Binder design against a Xanthobacter AP2 domain-containing protein

The target is an AP2 domain-containing protein from Xanthobacter.

Target sequence: MTTAPHYRGVSYDRLYRRWTAHIQVNGKRLFLGAFDTPEAAAETYDLAATEHHGSKAKLNKITQELAA

Starting minibinder: MREAMRINREGLRRSARGELSAREMTAYLRRMAEAAGLPRPLWAPVRAFPEFASKMGSEKELQFLFRVHARHLMRIIRKAANS

Predicted complex (target, then binder):
Amino acid sequence: MTTAPHYRGVSYDRLYRRWTAHIQVNGKRLFLGAFDTPEAAAETYDLAATEHHGSKAKLNKITQELAA
Amino acid sequence: MREAMRINREGLRRSARGELSAREMTAYLRRMAEAAGLPRPLWAPVRAFPEFASKMGSEKELQFLFRVHARHLMRIIRKAANS
Repeated sequence: MTTAPHYRGVSYDRLYRRWTAHIQVNGKRLFLGAFDTPEAAAETYDLAATEHHGSKAKLNKITQELAA
Repeated sequence: MREAMRINREGLRRSARGELSAREMTAYLRRMAEAAGLPRPLWAPVRAFPEFASKMGSEKELQFLFRVHARHLMRIIRKAANS
């Protein structure tokens, strides 16, 4: 019940019960947003990773959203 | 949808030229969601961007954050239009 999907660039904020997305850019951690689901945070990370790394980005592959 | 796409393109173009403040970027995201008739529960990028824009330490980081949220919002809009 308490185990949530572990996604790249996503952390859970237990105090506010939200999922935060973050990415390392040039040695700096950038916070991208806070979301009600881990999938929304993961999708945000994937978009940021694609924007920053291009084709070399390692993504969470949120297939439900990406297939659409 | 078509109007939201136009707003998105304009915002991204102006952002890339360094023409937009964080408030103006937020206004573009709001206009996109409004033009699409997007239900408020789906407005996550519109809320997230201004919350985290203040944490950006440079114009390039701010522009990066804007692009991420604009693209995310456009994806949400397209999905809603296809439902």

All structures and binding effects here are computational predictions, not experimental measurements.

1. The binder's Arg71 forms a salt bridge with target Glu51, while its Arg75 pairs with target Glu43 and rests on Leu47. Does changing Arg71 to Ala and Arg75 to Lys give a tighter or a looser binder? Prediction: Tighter. Ala71 only grazes target Leu47, and Lys75 packs against Glu43 and keeps that salt bridge. The bridge from position 71 seems dispensable, though neither change can be credited alone. This candidate becomes the working design.

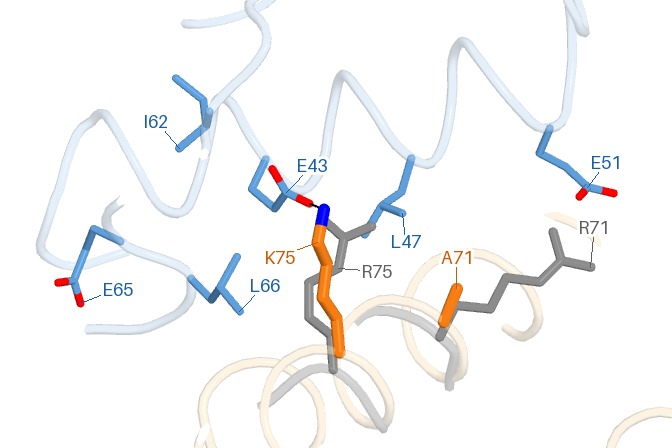
Arg71 to Ala and Arg75 to Lys near target Glu43, Leu47 and Glu51, with old side chains gray, new ones orange and target residues blue. Throughout, dashed lines are the polar contacts of just the one model drawn; only those that persist from model to model count as bonds in the text.

2. Binder Arg47 has no lasting contact with the target. Does changing Arg47 to Met retain, exceed or fall short of the working design's binding? Prediction: It falls short. Met47 makes no lasting contact either, so the contacts do not explain the loss. Arg47 stays.

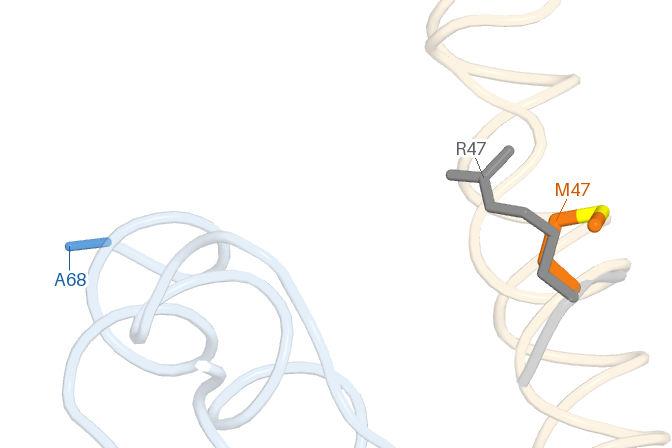
Arg47 to Met, shown with target Ala68.

3. Gly57, in a binder loop, brushes target Lys28, and His69, in the binder's fourth helix, hydrogen-bonds to the backbone of target Leu32. True or false: changing Gly57 to Glu and His69 to Val would improve on the working design? Prediction: False, it would bind far less well. The candidate cannot be placed reliably on the target. Valine's side chain cannot make the hydrogen bond, and glutamate may restrict the loop, so either change could be responsible. Neither is kept.

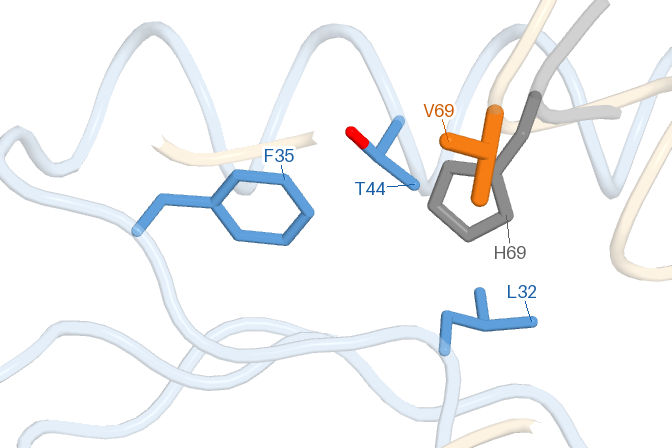
His69 to Val, with target Leu32, Phe35 and Thr44.

4. In the working design, Lys79 lies near the end of the fourth helix, against target Leu66. Does changing Lys79 to Arg weaken or strengthen the binder's grip? Prediction: It strengthens it. Arg79 forms a salt bridge with target Glu43, which also gains a hydrogen bond from binder His72. Arginine's longer reach and broad charged group may help organize these polar contacts. The change is carried forward.

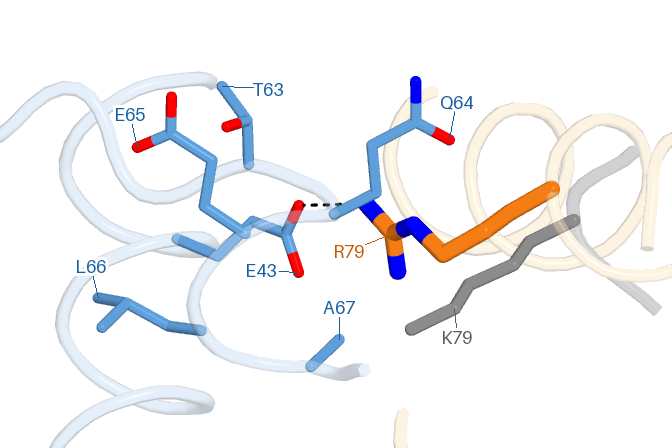
Lys79 to Arg, with target Glu43 and the stretch from Thr63 to Ala67.

5. Arg67, on the binder's fourth helix, lies against target Glu51 and forms a salt bridge with it. Can I change Arg67 to Tyr without worrying about losing binding? Prediction: No, binding likely drops sharply. Tyr67 still touches the glutamate but has no charge to pair with it. Elsewhere, binder Ala48 loses contact with target Phe35, binder Phe52 leaves target Leu32, and binder His72 loses its hydrogen bond to target Glu43. This suggests that, in this particular design, the ring unsettles the wider interface. Arg67 stays.

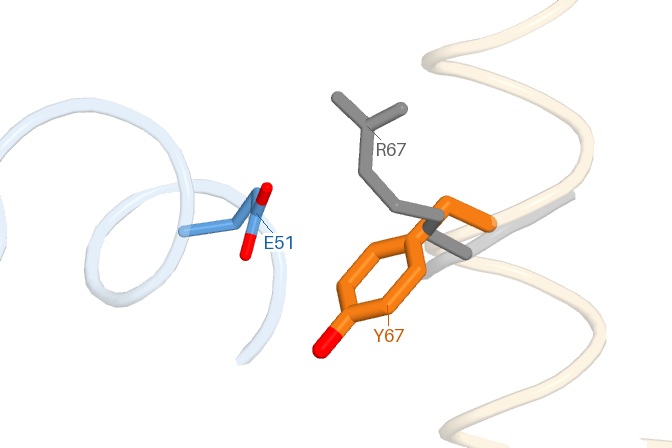
Arg67 to Tyr beside target Glu51.

6. Binder Arg67 thus still pairs with target Glu51. Is the effect of Arg67 to Asn on affinity enhancing, neutral or detrimental? Prediction: Neutral. Asn67 touches the same glutamate and hydrogen-bonds to it, while binder Arg79 gains contact with target Ala68. The salt bridge appears not to be essential, perhaps because the hydrogen bond compensates. The working design is unchanged.

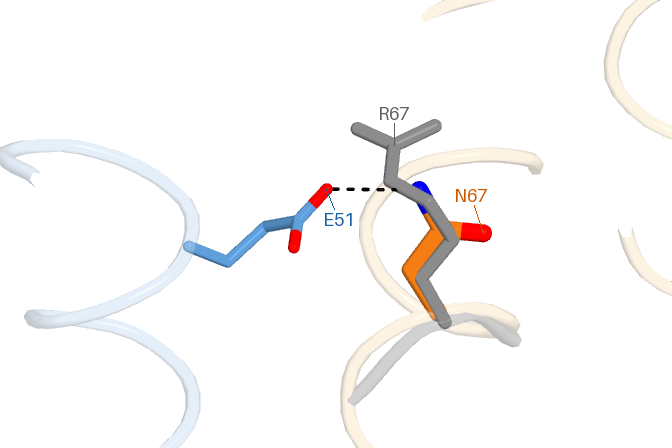
Arg67 to Asn beside target Glu51.

7. Leu65, on the binder's fourth helix, sits against Leu32 in a target strand. Relative to the working design, does Leu65 to Asn make a tighter or a looser binder? Prediction: Much looser. Asn65 still meets target Leu32 and adds a hydrogen bond to the backbone of Phe31. However, packing is lost between binder Ala44 and target Phe35, binder Phe52 and target Ala34, and binder Arg67 and target Glu51. The new bond probably cannot repay the cost of putting a polar amide on a hydrophobic patch. Leu65 stays.

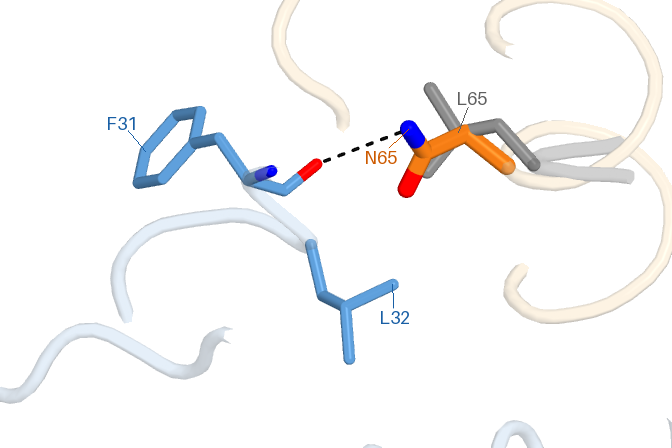
Leu65 to Asn, with target Phe31 and Leu32.

8. Binder Phe64 reaches from the fourth helix to Leu30 in a target strand and to Ala48, Glu51 and His52 in a target helix. Does a candidate with Phe64 to Gln retain, exceed or fall short of the working design's binding? Prediction: It falls far short. No dependable bound arrangement emerges. The ring likely fills the space between strand and helix in a way that a smaller, polar glutamine cannot. Phe64 stays.

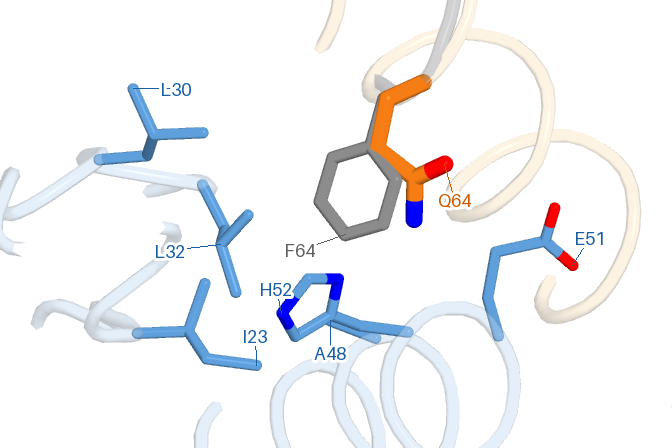
Phe64 to Gln, overlaid on the earlier design's pose, with target Ile23, Leu30, Leu32, Ala48, Glu51 and His52.

9. The binder's own Glu51, in its third helix, forms a salt bridge with target Arg18. True or false: a candidate with Glu51 to Tyr would outperform the working design? Prediction: False, it would underperform by a wide margin. Its position on the target is uncertain, so new contacts cannot be assigned. Losing the charge pair, fitting in a bulky ring, or both may be the cause. The binder keeps Glu51.

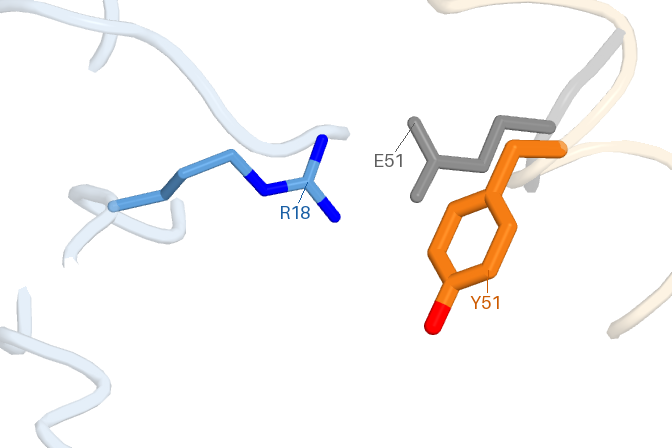
Binder Glu51 to Tyr, overlaid on the earlier design's pose, with target Arg18.

10. Phe52, also in the binder's third helix, lies along a target strand at Phe31, Leu32, Gly33 and Ala34. Could you advise me whether Phe52 to Ala weakens or strengthens the grip? Prediction: It strengthens it. Ala52 touches only target Phe31 and Leu32, but binder Glu51 and Lys55 now settle against that Phe31 too. At target Glu43, binder Lys75 gains packing while binder His72 loses its hydrogen bond. A small side chain may let the helix sit closer to the strand, bringing its neighbors into play. Ala52 joins the working design.

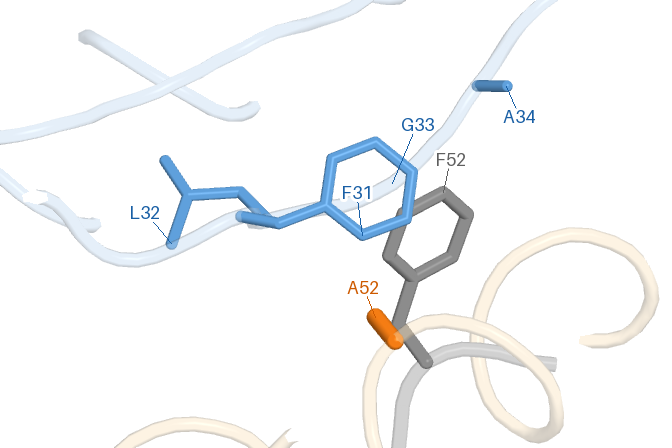
Phe52 to Ala, with target Phe31, Leu32, Gly33 and Ala34.

11. Binder Lys55 now rests on target Phe31, and binder Leu65 on target Leu32. Can I order a candidate with Lys55 to Arg and Leu65 to Phe without fear of losing binding? Prediction: No, binding likely falls steeply. Arg55 stays on target Phe31, and Phe65 reaches both Leu30 and Leu32. Binder His72 regains its hydrogen bond to target Glu43 but loses touch with Ala40. The larger ring may crowd the strand, but the contacts do not clearly explain the loss, and neither change is tested alone. Both are dropped.

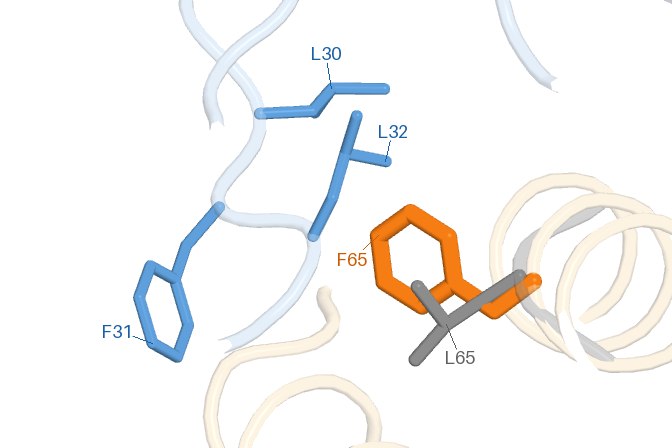
Leu65 to Phe, with target Leu30, Phe31 and Leu32.

12. Binder Arg67 pairs with target Glu51, and binder Ala71 grazes target Leu47. How would you classify Arg67 to Lys together with Ala71 to Met: enhancing, neutral or detrimental? Prediction: Neutral. Lys67 preserves the packing and salt bridge, while Met71 only skims target Leu47 and Glu51. Target Glu43 gains a hydrogen bond from binder His72 but loses its packing and salt bridge with binder Lys75. These shifts may offset one another, and methionine seems to find little to hold. Neither change is adopted.

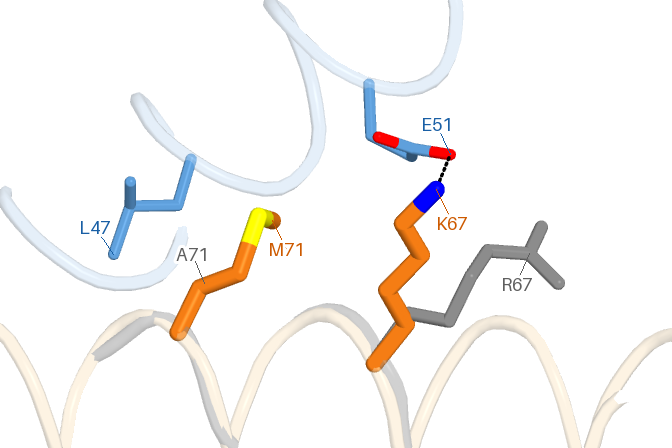
Arg67 to Lys and Ala71 to Met, with target Leu47 and Glu51.

13. Binder Ala52 sits against target Phe31 and Leu32, while binder Ala71 scarcely reaches target Leu47. With Ala52 to Leu and Ala71 to Trp, is the candidate a tighter or a looser binder than the working design? Prediction: Far looser. Modelling yields no trustworthy placement on the target. Added bulk may hold the helices away, consistent with alanine outranking phenylalanine at position 52. Yet Phe52 does allow a bound pose, so the tryptophan could matter as much or more. Both alanines stay.

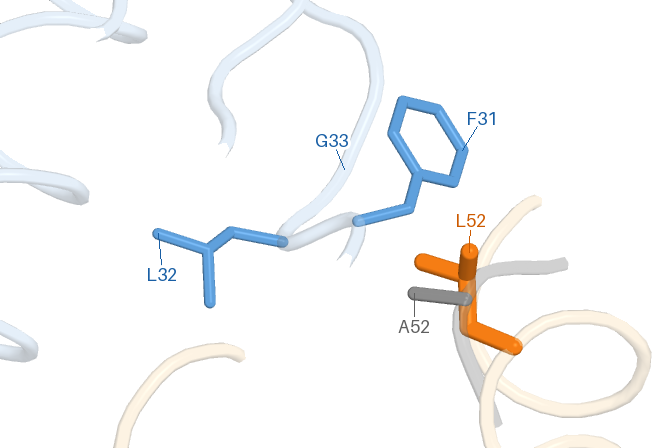
Ala52 to Leu, with target Phe31, Leu32 and Gly33.

14. Glu61, early in the binder's fourth helix, touches target Lys28 and Leu30 and forms a salt bridge with the lysine. Does Glu61 to Leu retain, exceed or fall short of the working design's binding? Prediction: It falls short. Leu61 keeps contact with target Leu30 but loses Lys28. A purely hydrophobic side chain is probably a poorer neighbor for that charged residue. Glu61 stays.

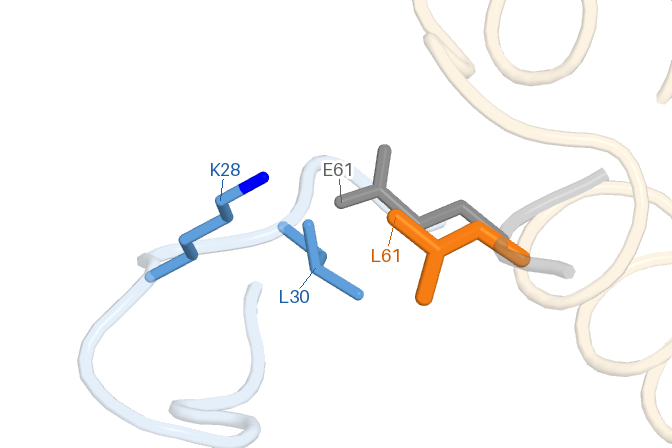
Glu61 to Leu, with target Lys28 and Leu30.

15. Binder Glu61 and Arg67 form salt bridges with target Lys28 and Glu51, respectively. True or false: Glu61 to Gln together with Arg67 to Tyr would outperform the working design? Prediction: False, the two would roughly tie. Both bridges disappear, leaving Gln61 against target Leu30 and Tyr67 against target Glu51. Binder Glu51 gains a hydrogen bond to target Tyr16, and binder Val68 gains contact with target Thr44, which may compensate. Tyr67 fares poorly in candidate 5, so its effect seems to depend on context, here including Gln61 and Ala52. Neither change is kept.

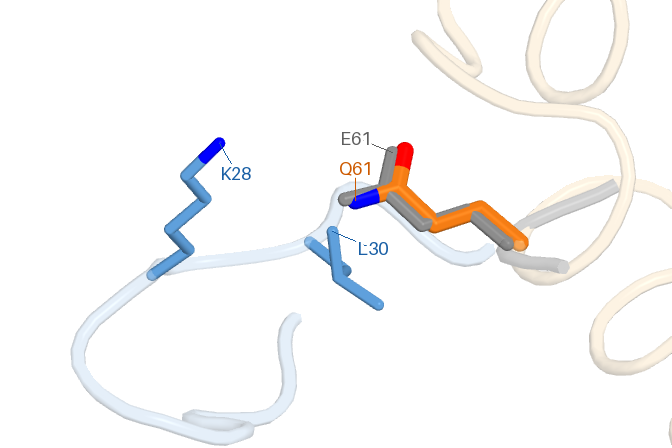
Glu61 to Gln, with target Lys28 and Leu30.

16. In the current working design, Arg79 rests against target Gln64. Does Arg79 to His weaken or strengthen the binder's grip? Prediction: Neither, the grip is essentially unchanged. His79 meets the same glutamine, suggesting that either side chain can supply this contact. Arg79 stays.

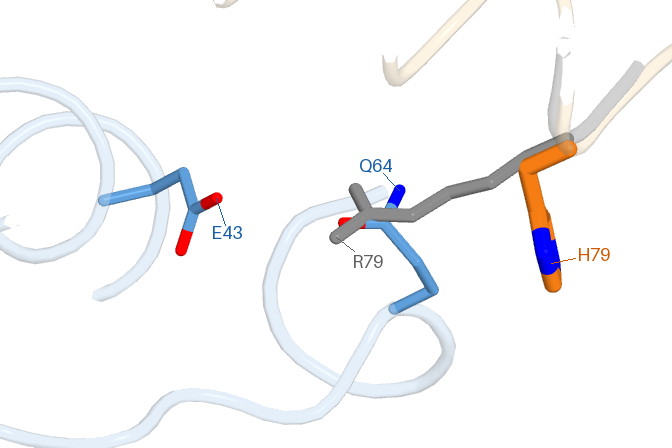
Arg79 to His, with target Glu43 and Gln64.

The best design overall is candidate 10, which carries Phe52 to Ala, Arg71 to Ala, Arg75 to Lys and Lys79 to Arg. It is predicted to bind far better than the starting design, and its interface is modelled with confidence.

Final sequence: MREAMRINREGLRRSARGELSAREMTAYLRRMAEAAGLPRPLWAPVRAFPEAASKMGSEKELQFLFRVHAAHLMKIIRRAANS

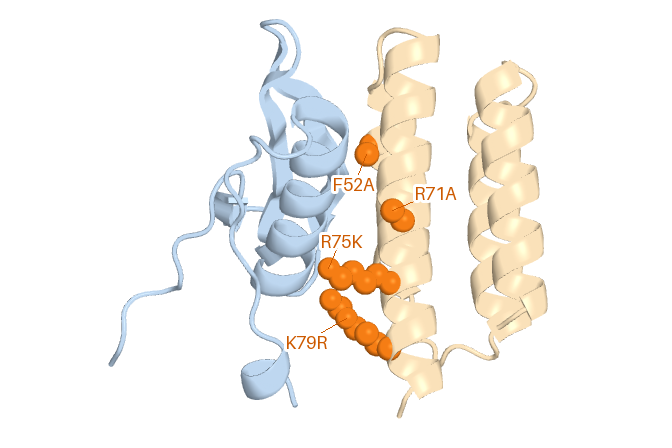
The whole final complex, with the target pale blue, the binder pale orange and side chains that differ from the start shown as orange spheres.

What does this target want from a binder? The predictions favor a hydrophobic center on the binder's fourth helix, with aromatic Phe64 between target Leu30 and the neighboring target helix, and aliphatic Leu65 on target Leu32. Nearby, binder Val68 meets target Leu47 and Ala48, binder His69 hydrogen-bonds to the backbone of target Leu32, and binder His72 to target Thr44, although none of these is changed on its own. On the third helix, the predictions favor an acidic Glu51 facing target Arg18 and a small Ala52 against target Phe31 and Leu32. Binder Lys55 also covers that Phe31, while binder Ala44 and Ala48 rest on target Phe35.

Around this center, the predictions favor mostly polar binder residues: Glu61 by target Lys28, Arg67 or Asn67 by target Glu51, Lys75 by target Glu43 in combination with Ala71, and Arg79 or His79 by target Gln64. Several salt bridges in this outer region appear replaceable. The predictions argue against polar amides at binder positions 64 and 65, tyrosine at 51, leucine at 61 and methionine at 47, and they make tyrosine at 67 a risk that depends on context. They also disfavor the pairs Glu57 with Val69, Arg55 with Phe65, and Leu52 with Trp71, without showing which member of each does the harm.